Mutations in a minibinder against a bacterial glutaredoxin family protein

The surface covered by the binder lay on a bacterial glutaredoxin family protein and was formed mainly by loops and helices. It combined nonpolar side chains with a stretch rich in acidic residues and an arginine-bearing loop.

Target sequence: MLMLTLTLFHTDGCHLCEQAWALVEQAGLAGRTRRCDILDDADWLEAYRVRIPVVRDEAGRELGWPFTLAELQAWLAARE

The binder was a 66-residue helical minibinder with this starting sequence: GSREAEELERLLERLREAFEEAMRQLEEEIERTGDPAERERLEEYRRIFREMERRLEELERRLRNG

All structures were modeled, so every effect on binding described here is a prediction and not a measurement. Each variant was made from, and compared with, the best design up to that point, called the template.

E51I, in binder helix 2, was predicted to strengthen binding. The starting design could not be placed reliably on the target, whereas the variant docked with its new isoleucine against target Gly13. Glycine leaves its backbone exposed, which may suit a nonpolar neighbor better than a carboxylate. The variant became the template.

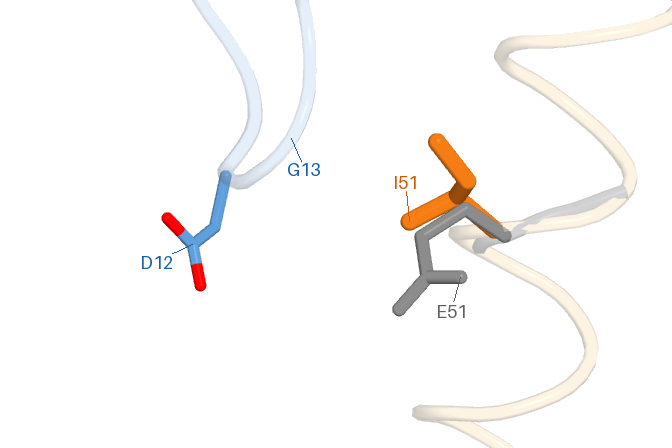
E51I beside target Asp12 and Gly13, with the old side chain in gray, the new one in orange and target residues in blue. In every panel, a dashed line is a polar contact in that particular model; the description keeps to bonds found in a majority of the models.

E21R, in helix 1, was computed to be favorable and was kept. The glutamate had no stable partner on the target, while the arginine formed a salt bridge with target Glu46. Reversing the charge probably suited this acidic part of the surface.

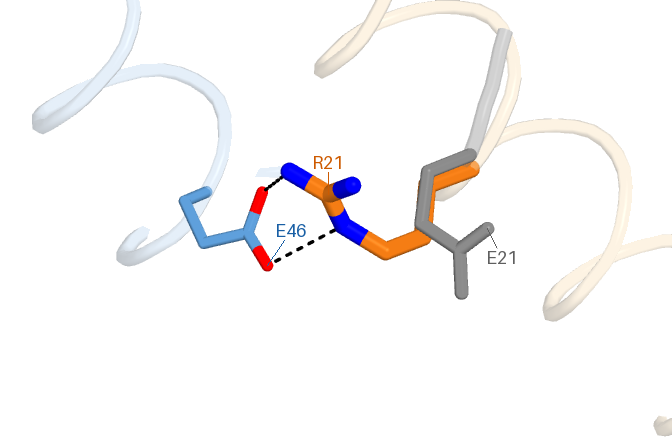
E21R shown with target Glu46.

I48R, in helix 2, was predicted to be very harmful. Binder Ile48 had rested against target Cys14, and with arginine there the complex was no longer well defined. A long, charged side chain was probably costly to bury at this site.

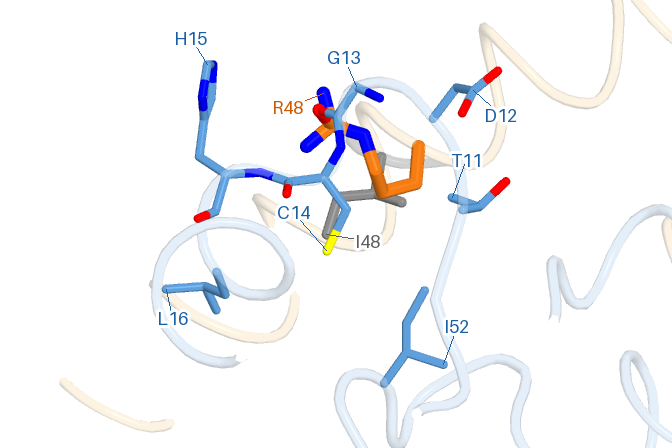
I48R with target Thr11 through Leu16 and Ile52.

A18G, in helix 1, was predicted to weaken binding greatly. Binder Ala18 had touched target Ala42, and the glycine variant had no reliable placement. Glycine removes the contacting methyl group and tends to loosen helices, and either effect could have been responsible.

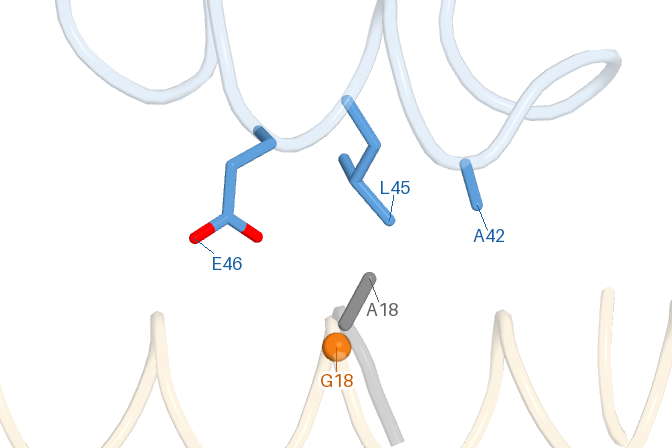
A18G, laid onto the template's pose, with target Ala42, Leu45 and Glu46.

The double mutation A22Q/I48A was computed to be strongly unfavorable. Binder Ala22, in helix 1, had lain against target Arg49, and binder Ile48 against target Cys14, but the variant did not dock convincingly. Crowding at position 22 and a gap at position 48 were both plausible causes and could not be separated.

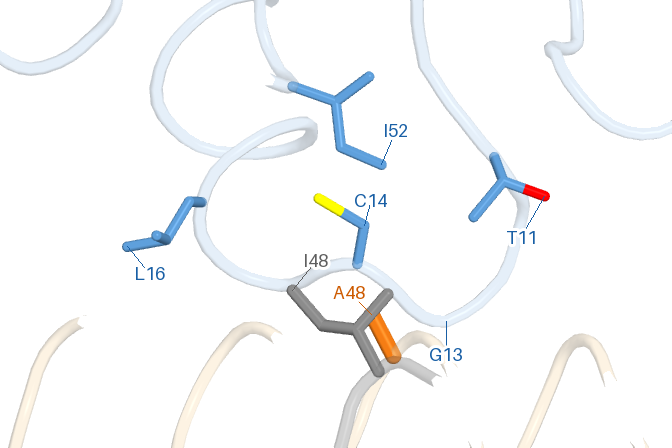
I48A with target Thr11, Gly13, Cys14, Leu16 and Ile52.

Y45F/M52R, both in helix 2, was predicted to be harmless but to offer no clear gain. Phenylalanine lost the tyrosine's hydrogen bonds to the backbone of target Val50 and Ile52, kept its packing on both and reached target Cys14. At position 52, methionine had touched target Thr11, Ile38, Leu39 and Leu45; arginine retained only Leu39 but formed salt bridges with target Asp37 and Asp40. The binder also shifted, exchanging several other contacts and bringing its Arg21 near the like-charged target Arg49. Gains and losses may have canceled, and the template was unchanged.

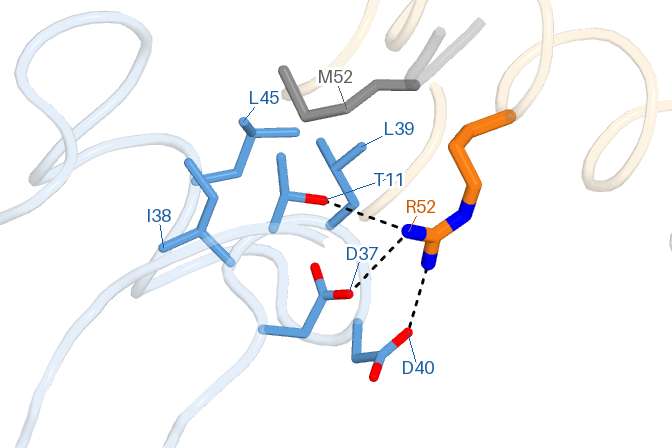
M52R with target Thr11, Asp37 through Asp40, and Leu45.

For F19E/I48K, binding was predicted to be much weaker. Binder Phe19, in helix 1, had contacted target Leu45, and binder Ile48 had contacted target Cys14. With both nonpolar residues replaced by charged ones, no dependable binding mode emerged, although neither mutation could be blamed alone.

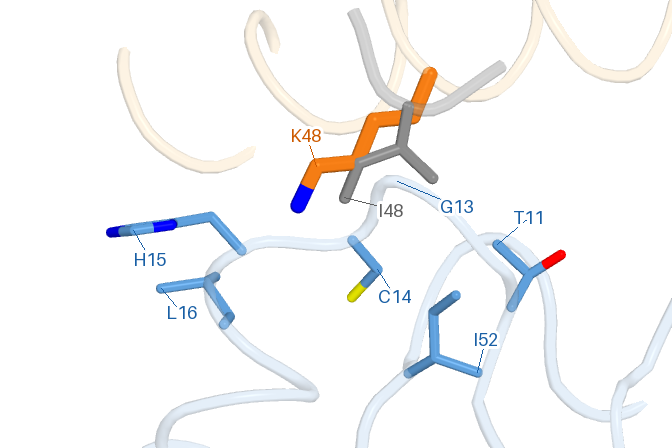
I48K among target residues including Cys14, Leu16 and Ile52.

R47L/M52H, in helix 2, was predicted to be highly harmful and left the binder's position uncertain. Binder Arg47 had made no persistent contact, whereas binder Met52 had nestled among target Thr11, Ile38, Leu39 and Leu45. A rigid, polar histidine in place of flexible methionine was therefore the likelier cause, though it was not tested separately.

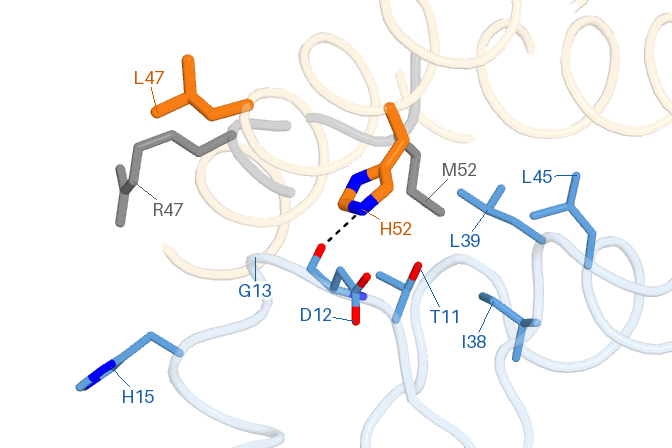
R47L/M52H with target residues including Thr11, Ile38, Leu39 and Leu45.

A18F was computed to be very unfavorable. Where the binder's alanine had fitted against target Ala42, the aromatic ring gave no credible complex. There was probably too little room between the binder and target helices for so large a group.

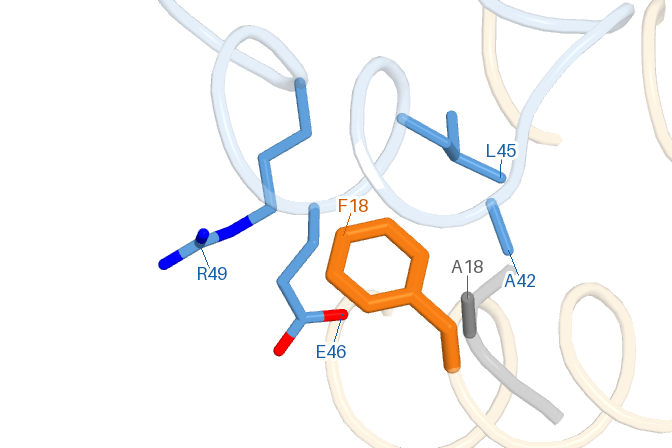
A18F, laid onto the template's pose, with target Ala42, Leu45, Glu46 and Arg49.

L15H, in helix 1, was predicted to weaken binding. Leucine had packed against target Leu39 and Ala42. Histidine hydrogen-bonded to the backbone of target Leu39 and touched target Asp40, Asp41 and Ala42, while binder Arg55 gained a salt bridge to target Asp12. These added contacts did not explain the decline, which may have reflected the cost of partly burying a polar ring.

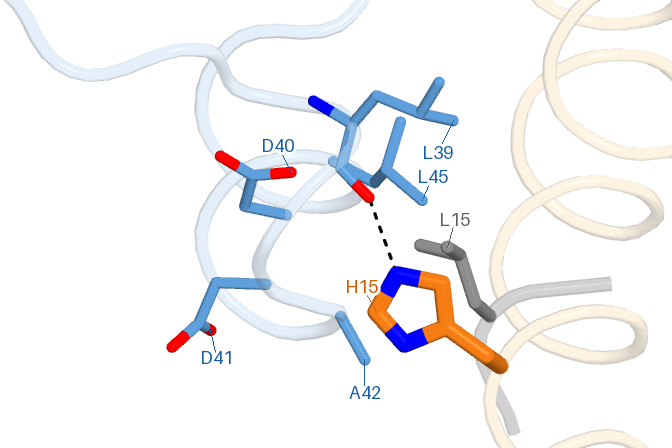
L15H with target Leu39 through Ala42 and Leu45.

A18L was predicted to be severely harmful. The binder lost its defined placement, and with it the contact between its Ala18 and target Ala42. Together with the glycine and phenylalanine variants, this suggested a site suited to a small, helix-favoring residue.

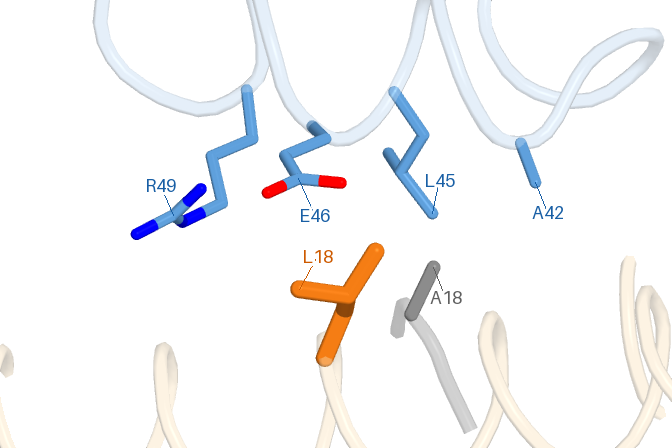
A18L with target Ala42, Leu45, Glu46 and Arg49.

L26I/E44Y was predicted to strengthen binding greatly and became the template. In helix 1, leucine had only grazed target Val50, whereas isoleucine packed against it. In helix 2, tyrosine preserved the glutamate's contact with target Leu16 and added hydrogen bonds to the backbone of target His15 and Leu16. Elsewhere, binder Glu29 gained a salt bridge to target Arg49, binder Arg41 a hydrogen bond to the target Val50 backbone, and binder Phe49 a contact with target Leu45. Binder Arg14 let go of target Ala42 and Asp43, and binder Tyr45 lost its hydrogen bond to target Val50. Both helices seemed to fit more closely, but the benefit could be assigned only to the pair.

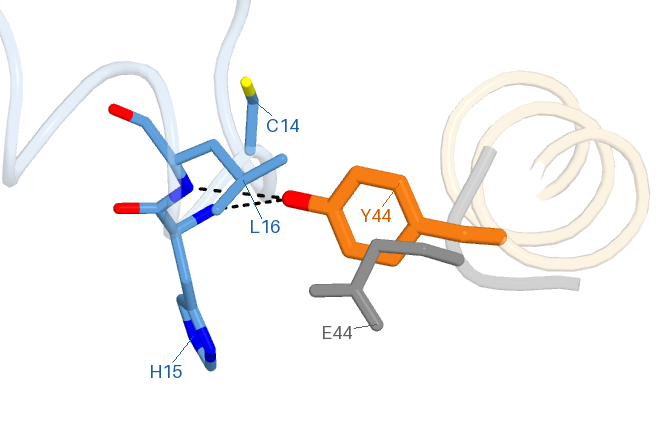
E44Y with target Cys14, His15 and Leu16.

L15F was computed to be unfavorable. Phenylalanine touched the same target residues as leucine now did (Leu39, Asp41, Ala42 and Leu45), but binder Ala18 and Ala22 lost contact with target Ala42 and Arg49, respectively. The larger ring may have propped helix 1 away from the surface.

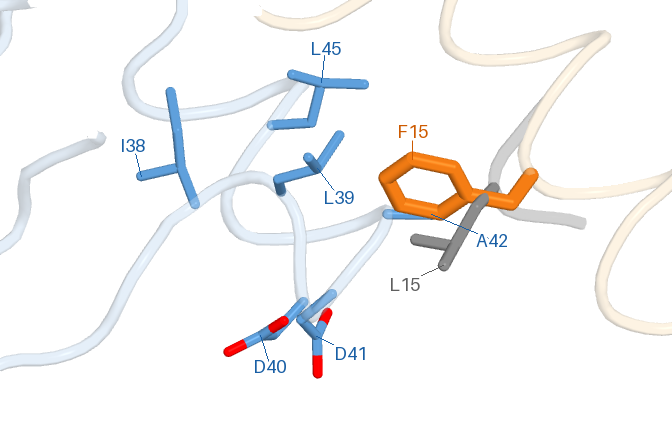
L15F with target Ile38 through Ala42 and Leu45.

Y45F on its own was predicted to be harmful. The ring still lay against target Val50 and Ile52, but the hydrogen bond to the latter's backbone disappeared, pointing to a useful role for the hydroxyl. In the earlier, neutral Y45F/M52R variant, the second mutation or the different template may have masked this cost.

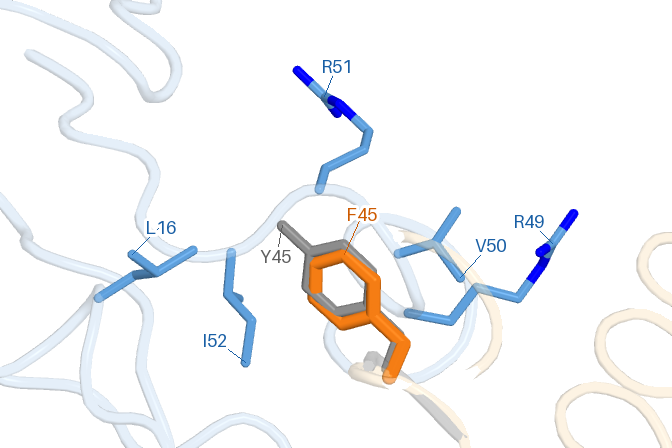
Y45F with target Leu16 and Arg49 through Ile52.

Y45L was predicted to weaken binding sharply, and the model no longer settled on a complex. Leucine could supply neither the hydrogen bond to target Ile52 nor a broad aromatic face for target Val50 and Ile52. The larger loss than with phenylalanine suggested that the ring mattered as well as the hydroxyl.

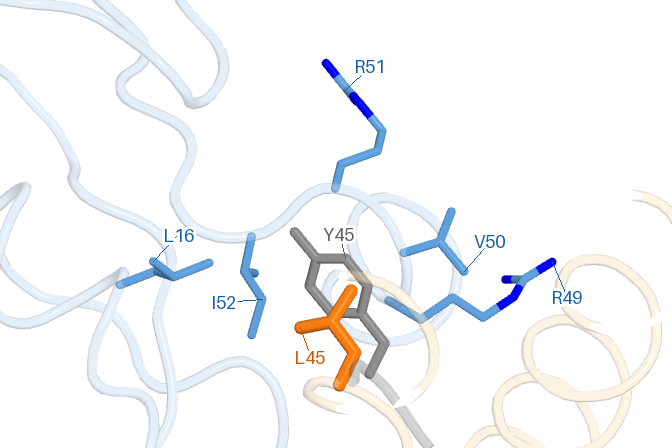
Y45L with target Leu16 and Arg49 through Ile52.

E29P, in helix 1, was computed to be strongly unfavorable. The glutamate's salt bridge to target Arg49 was lost, and proline made no lasting contact, although binder Arg14 regained its salt bridge to target Asp43. Lacking a backbone amide hydrogen, proline may also have distorted the helix.

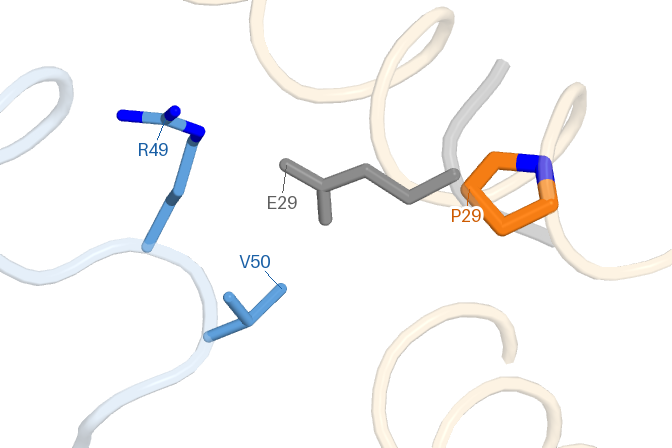
E29P with target Arg49 and Val50.

L59R, in helix 2, was predicted to be helpful and was retained. Leucine had not consistently reached the target. Arginine lay against target Leu39, hydrogen-bonded to its backbone and formed a salt bridge with target Asp40, its length and charge apparently extending the interface to this acidic edge.

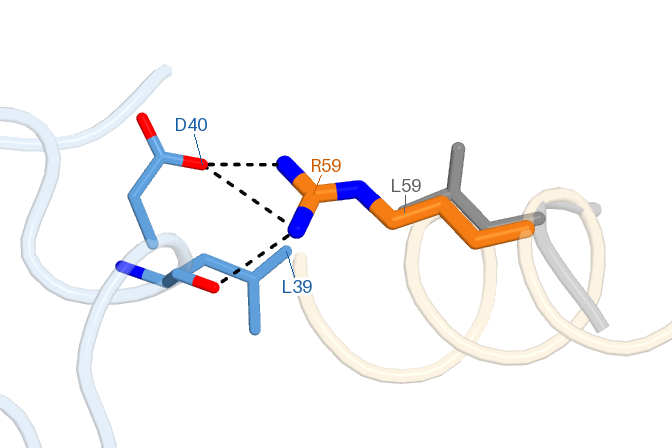
L59R with target Leu39 and Asp40.

The best design overall carried E21R/L26I/E44Y/E51I/L59R. Its interface was modeled with confidence, and it was predicted to bind far better than the starting design.

Final sequence: GSREAEELERLLERLREAFERAMRQIEEEIERTGDPAERERLEYYRRIFRIMERRLEERERRLRNG

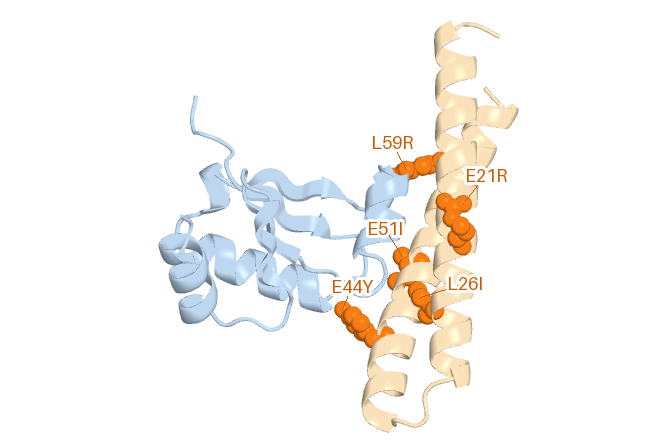
The final complex, with the target in pale blue, the binder in pale orange and side chains that differ from the start as orange spheres.

Overall, the predictions favored a binder with a closely fitted, largely nonpolar center. On helix 1, this meant leucine at position 15 and alanine at 18 against the target helix bearing Ala42 and Leu45. On helix 2, it meant Ile48 against target Cys14, Met52 among target Ile38, Leu39 and Leu45, and Tyr45 offering both ring and hydroxyl to the target loop around Ile52. Binder Ile26 and Tyr44 were favored as a pair. Binder Ile51 helped establish a defined complex, although its contact with target Gly13 was absent from the final model.

Around this center, the predictions favored complementary charges, with binder Arg21, Glu29 and Arg59 facing target Glu46, Arg49 and Asp40, respectively, and binder Arg55 facing target Asp12 and Asp37. They disfavored glycine or bulky residues at binder position 18, rings at 15, proline at 29 and removal of the tyrosine at 45. Every variant that replaced binder Ile48, alone or alongside another mutation, was also predicted to bind much more weakly.